Side-chain changes in a minibinder against a putative viral structural protein

Target, a putative structural protein from a viral metagenome: MDVVKKMIRRHEEYRETVYLDTEEIPTGGWGHAFHVGSKLPMDIWEQIFEYDFNLHADEFCKFKERFHLNTNAARDAALIDMMFCMGASRLRKFVKMITALVLEDYQTAADEILDSDFGRTHKNRAAELAGIMRTGKL

Starting minibinder, 78 residues: MARFSIVASKKATAKDIADAKALLESNGFTVTPEPDPKYPAFRASNEDLPPGEIDEDIVERAAALNVFPLEADDDDDN

Predicted complex (target, then binder):
Amino acid sequence: MDVVKKMIRRHEEYRETVYLDTEEIPTGGWGHAFHVGSKLPMDIWEQIFEYDFNLHADEFCKFKERFHLNTNAARDAALIDMMFCMGASRLRKFVKMITALVLEDYQTAADEILDSDFGRTHKNRAAELAGIMRTGKL
Amino acid sequence: MARFSIVASKKATAKDIADAKALLESNGFTVTPEPDPKYPAFRASNEDLPPGEIDEDIVERAAALNVFPLEADDDDDN
């Protein structure tokens, strides 16, 4: 079986970037096709989640260092959740929220989470995160 | 042109803020007062730089003075 796996990997050639194959199917890795509606088992999705979480948690650590934030673990969790949703580039545009965070004004930071495109398009999520920001508790 | 609101954290001393103004002025920025009393420091602009442009060395040196340039836009709705 190992000989067959090596042969398949050689023929499929590894590609870390997802691309459209000749039939317009998003494809990556060793020829894995991501058809709309296809399934993968939970343990594979858990590995993808861990990768995505660590990526965005790392982005948050850089964000926190850049602005010398003094947020506690609960407020960090709220910001990591937002970072996961939108990424570092979009989060850095929250100028009024970042200003409030630098000033340790967590009431204003919570209000700015709600008064944003994120707050208007993700109402329930933003309400929960704003509550955590306001209180400093999960 | 490049425009920034310069936010000073609670750790920033009056000397830090004065040094941050000097840092920005020596690097071609015009420093003006922050007109809203809710904001803690000053504004800085540079006609010779594109919007949002600031040398990362300047950002790092400002952070050592407990001040943080944020791209200023009166219509910030993110």

The site was a mostly helical surface. Binder V7, F68 and L70, all on strands, covered a largely nonpolar patch formed by target F67, H68, V95, I98, T99, V102 and L103. Binder loops made further contacts, and binder E56 formed a salt bridge with target R66. All the complexes were computer models, and the outcomes were predicted from them rather than measured. Each variant was built on the best design so far, called the baseline, and compared with it.

The first change was E71D, in the binder's fourth strand, where the glutamate only grazed target V95. Predicted affinity was higher, and the variant became the baseline. Aspartate kept the charge on a shorter side chain and grazed the same valine, so the contacts did not explain the gain.

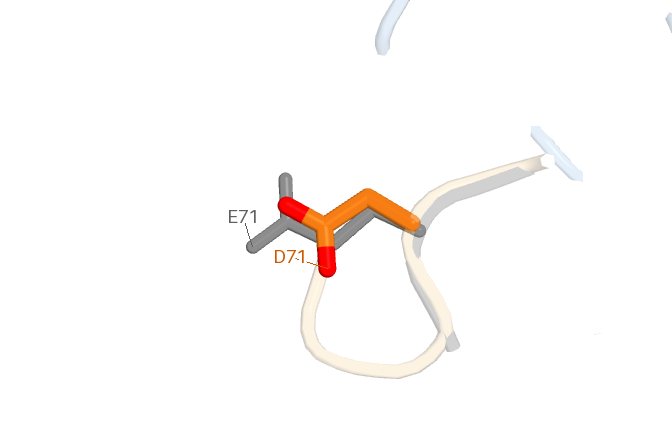
Binder E71D, old side chain gray and new orange, with no target residues (blue in other close-ups) near enough to draw. The close-ups each come from a single predicted structure, whose polar contacts are dashed; the description keeps to bonds found in a majority of the models.

A8W and D74M were tried together. Binder A8, in the first strand, lay at the edge of target V102 and L103, and loop residue D74 brushed target K93 and V95. The variant was expected to be a much weaker binder and was dropped. Tryptophan added bulk without new contacts, methionine rested against target K93, and binder N78 lost a backbone hydrogen bond with target D117. Poorly accommodated bulk or the removal of an acid near a lysine could have been responsible.

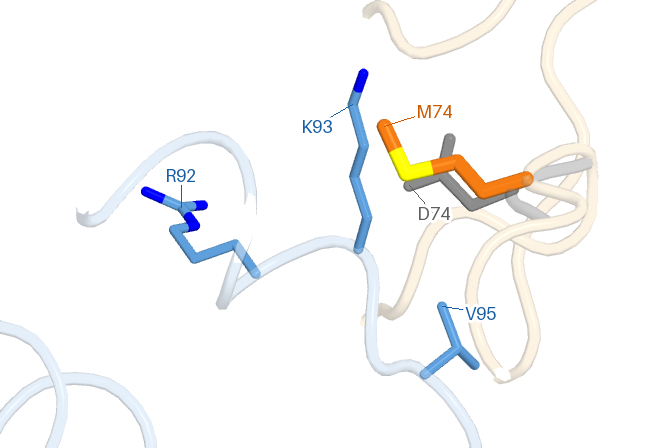
Binder D74M with target R92, K93 and V95.

Next came S9M with F68N. Binder S9, in a loop, hardly reached target V102, while the F68 ring lay against target F67, H68 and V102. Predicted affinity was far lower, and neither change was kept. Methionine met target H68, and asparagine hydrogen-bonded to target R66 and the F67 backbone while still touching F67 and V102. Binder V59, A63 and P69 gained contacts, but the E56 salt bridge disappeared. The new interactions may have been poor compensation for a large nonpolar ring and an ion pair.

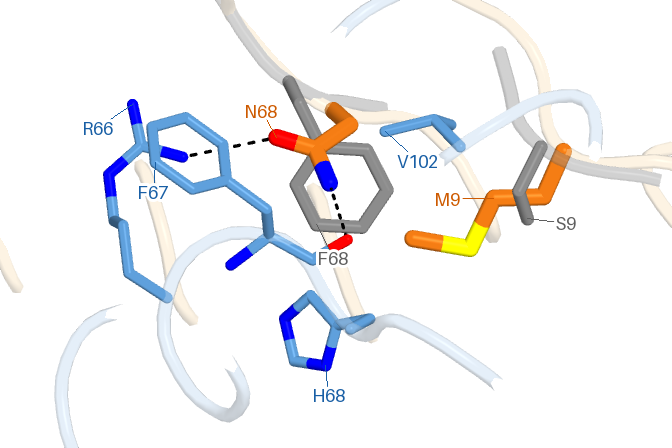
Binder F68N and S9M with target R66, F67, H68 and V102.

S5R replaced a serine in the binder's first strand that had no consistent contact with the target. Predicted affinity was essentially unchanged, so the baseline stood. Arginine reached target V95 and T99, apparently too lightly to matter.

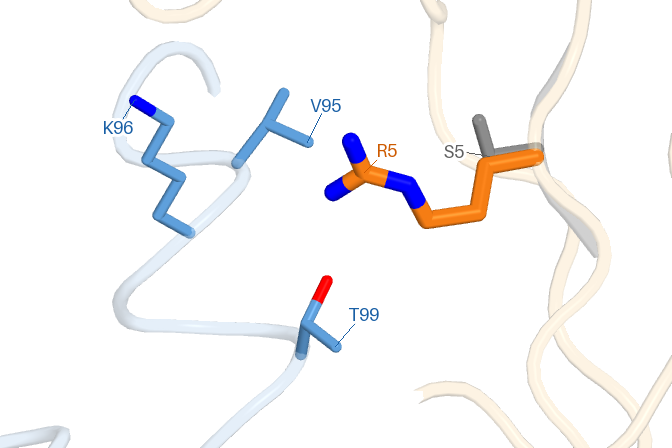
Binder S5R with target V95, K96 and T99.

A63G removed a methyl group from the binder's second helix, where it had skimmed target R66 and H68. This gave a much lower predicted affinity, and alanine stayed. The variant could not be placed reliably on the target, leaving no contacts to interpret. Glycine tends to destabilize helices, so the cost may have arisen within the binder's own fold.

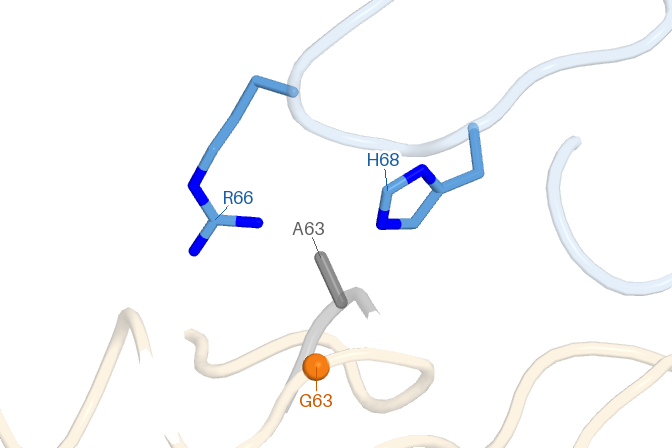
Binder A63G with target R66 and H68.

A63G was then paired with L70R. Binder A63 lay at the margin of target R66 and H68, while L70 sat among target F67, V95, I98 and T99. The pair was expected to bind far more weakly and was discarded. Again no dependable binding position emerged. A charge would plausibly suit this nonpolar patch badly, but A63G alone had caused a large loss, so arginine's share was unknown.

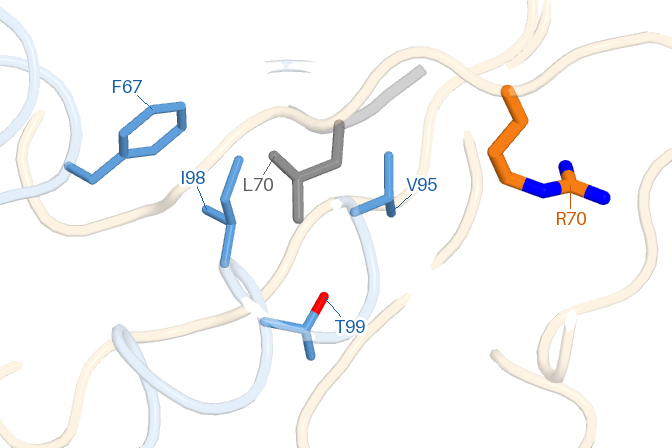
Binder L70R, overlaid on the baseline's pose, with target F67, V95, I98 and T99.

Another variant combined E56R and F68Y. Binder E56, in the second helix, had paired with target R66, and F68 had covered target F67, H68 and V102. Predicted affinity was lower, and the baseline held. Tyrosine preserved the ring's contacts, reached target R66 and hydrogen-bonded to target H68, whereas the new arginine found no lasting partner. Reversing the charge opposite R66 seemed the likelier cause, although the two changes were not separated.

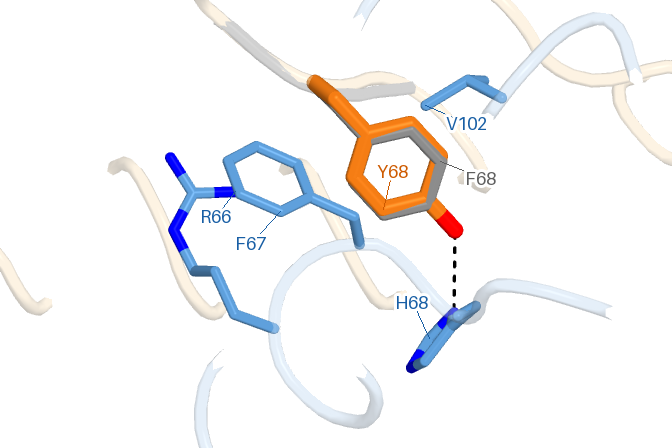
Binder F68Y with target R66, F67, H68 and V102.

F68V and D71M both altered the binder's fourth strand, replacing the ring on target F67, H68 and V102 and the aspartate that grazed target V95. The result was expected to be a weaker binder and was set aside. Both new residues kept their predecessors' partners. As in the F68N variant, binder V59, A63 and P69 gained contacts with target R66 or H68 while E56 lost its salt bridge. A smaller residue at binder position 68 may have let this edge settle less favorably, though D71M could also have contributed.

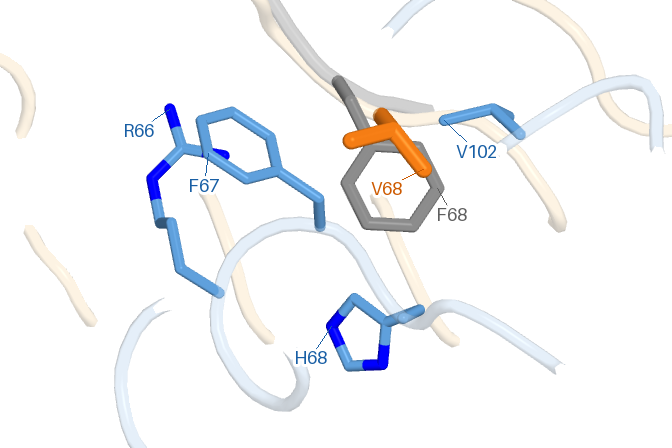
Binder F68V with target R66, F67, H68 and V102.

In the binder's loops, K10M was combined with D74N. K10 had rested on target E104, and D74 had lightly touched target K93 and V95. Predicted affinity came out lower, and both were dropped. Methionine still met E104, asparagine had no stable contact, and the backbone bond from binder N78 to target D117 was lost. Each change removed a charge near an opposite one on the target, which may have reduced electrostatic attraction.

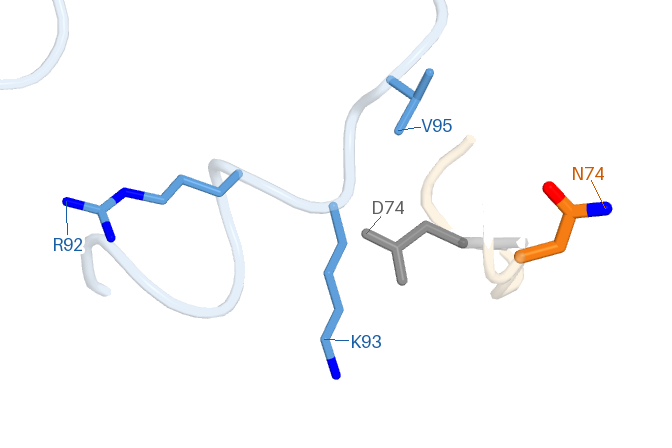
Binder D74N with target R92, K93 and V95.

V7L lengthened a binder side chain seated against target T99, V102 and L103. Leucine was expected to make a weaker binder, so valine remained. The same target residues stayed in contact, but binder K10 came away from target E104. Valine, compact and branched near the backbone, suits strands and probably fitted this space better.

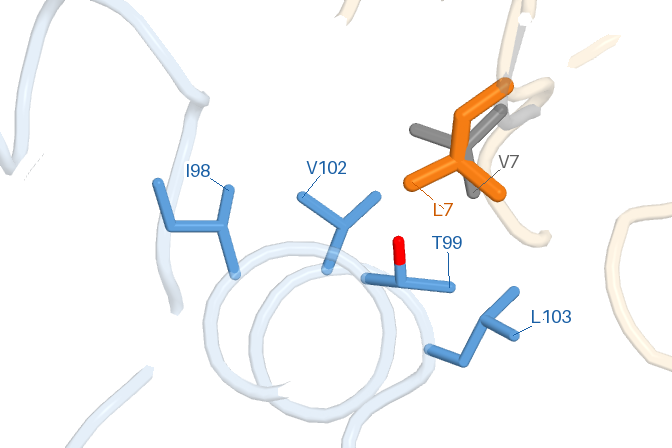
Binder V7L with target I98, T99, V102 and L103.

L70D put an acid in place of the binder leucine nestled among target F67, V95, I98 and T99. Predicted affinity was much lower, and the change was rejected. The model gave no trustworthy arrangement of the complex. The likely reason was the loss of nonpolar packing, together with the cost of stripping water from a carboxylate.

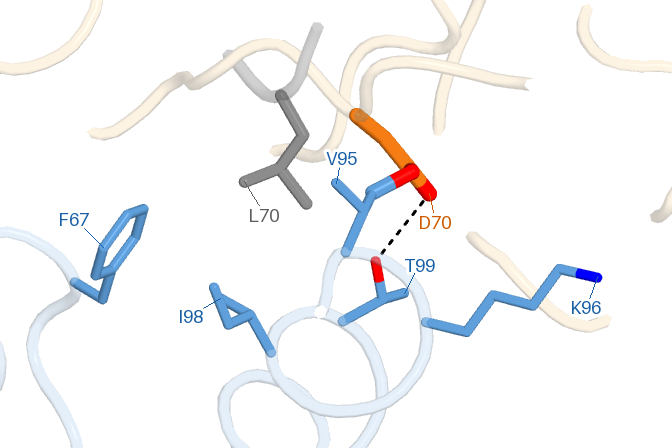
Binder L70D with target F67, V95, K96, I98 and T99.

K11G and N66Y changed binder loop residues that made glancing contact with target N70 and H68, respectively. A far weaker binder was predicted, and neither was retained. Its placement was too uncertain for contacts to explain the loss. Added flexibility from glycine and crowding by tyrosine were both possible.

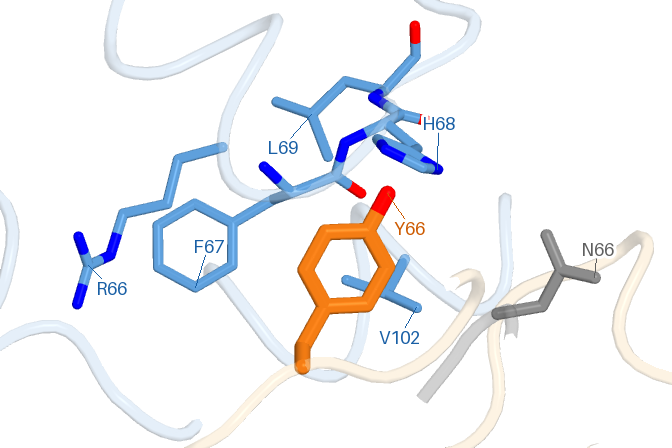
Binder N66Y, overlaid on the baseline's pose, with target R66, F67, H68, L69 and V102.

D77K reversed a charge in the binder's tail, where aspartate sat near the similarly negative target D115. Predicted affinity stayed about the same, and the baseline was kept. Lysine formed salt bridges with target E112 and D115 and touched S116, but also approached the positive target K96. Meanwhile binder D76 came near the negative target D117, and binder N78 lost its backbone bond to that residue. The gains and penalties appeared to cancel.

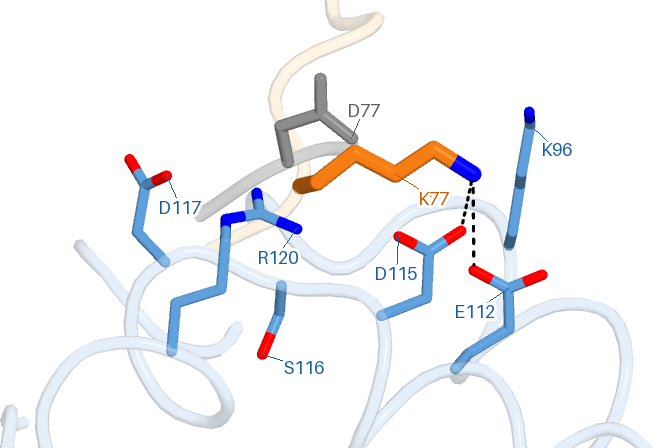
Binder D77K with target K96, E112, D115, S116, D117 and R120.

L70I and D77N revisited the binder leucine on target F67, V95, I98 and T99 and the binder aspartate near target D115. This variant was expected to be a stronger binder and became the baseline. Isoleucine kept all those partners except F67, and asparagine lay against target F94. Binder V59 gained contact with target R66, while binder K10 left target E104 and binder N78 lost its bond to target D117. Relief of charge repulsion, isoleucine's preference for strands, or both may have helped.

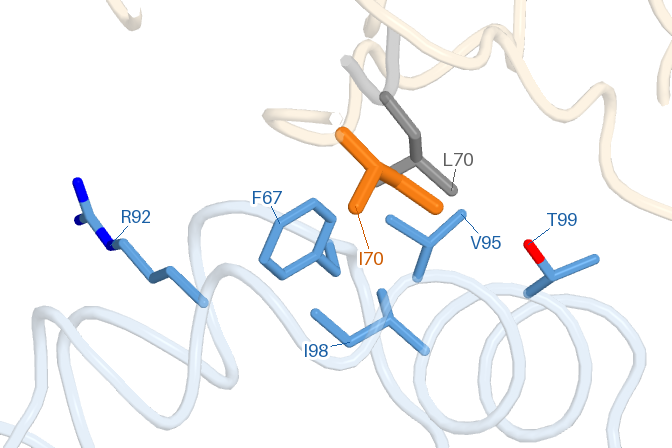
Binder L70I with target F67, R92, V95, I98 and T99.

S5R was then tried with Y39I. In this baseline, binder S5 just reached target V95, and loop residue Y39 leaned on target T99. Predicted affinity was higher, and both changes were carried forward. Arginine lay along V95 and hydrogen-bonded to T99, which isoleucine scarcely touched, and binder D76 gained contact with target K96. Removing the tyrosine may have made room for arginine, which had made little difference alone. However, the baseline had also changed since then, and Y39I was never tested by itself.

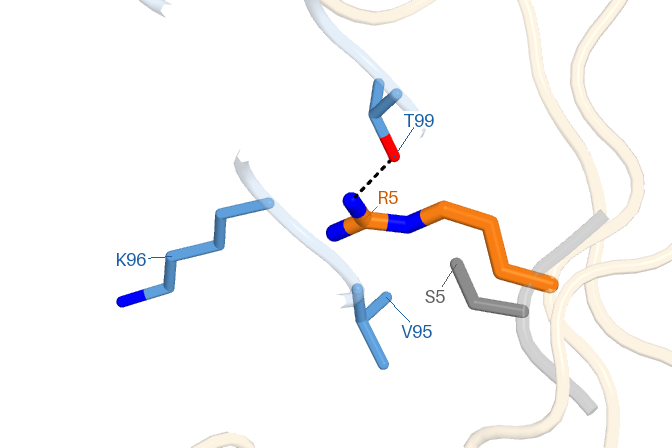
Binder S5R with target V95, K96 and T99.

D71E was paired with N78G. By now binder D71 formed a salt bridge with target K93, while N78 touched target F94 and S116 and hydrogen-bonded to the D115 backbone. Predicted affinity was little changed, and the baseline stayed. Glutamate only skimmed target R92, K93 and V95, and binder D76 lost its packing against target K96. Glycine's backbone, however, hydrogen-bonded to target R90 and the F118 backbone, perhaps offsetting those losses.

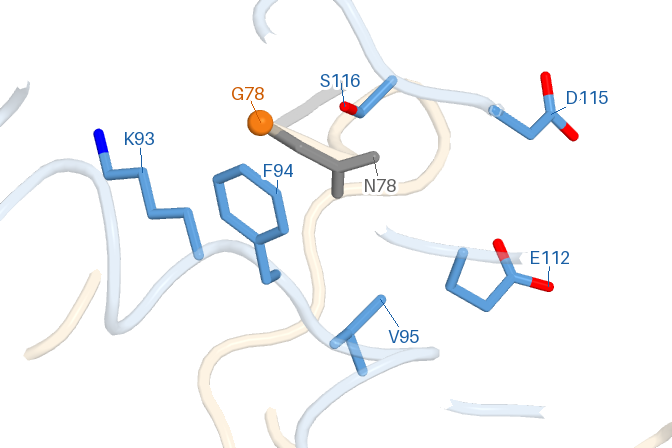
Binder N78G with target K93, F94, V95, E112, D115 and S116.

The best design carried S5R, Y39I, L70I, E71D and D77N. Its predicted affinity was far higher than that of the starting design, and its interface was modeled with confidence.

Final sequence: MARFRIVASKKATAKDIADAKALLESNGFTVTPEPDPKIPAFRASNEDLPPGEIDEDIVERAAALNVFPIDADDDDNN

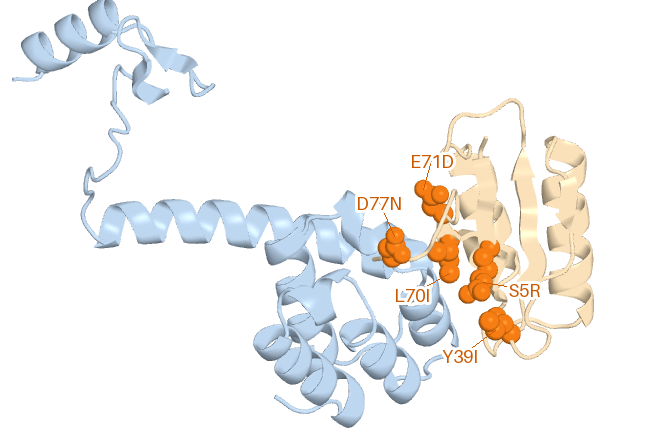
The final complex, target pale blue and binder pale orange, with side chains that differ from the start as orange spheres.

Overall, the predictions favored a closely fitted nonpolar center on the binder: valine at 7 against target T99, V102 and L103, phenylalanine at 68 against target F67, H68 and V102, and isoleucine or leucine at 70 against target V95, I98 and T99. Around it, the favored design paired binder E56 with target R66, and binder D71 and D73 with target K93. Every replacement of F68 came with another change and lost the E56 salt bridge, so their separate importance remained uncertain. Binder R5, reaching target T99, was favored alongside I39, as was a neutral N77 alongside I70, with the tail following target F94 to K96 and D115 to D117.

The predictions argued against charge at binder position 70, leucine at 7 and glycine in the helix at 63. Less directly, through paired changes, they also disfavored shrinking binder F68, reversing the charge of E56 and neutralizing D74.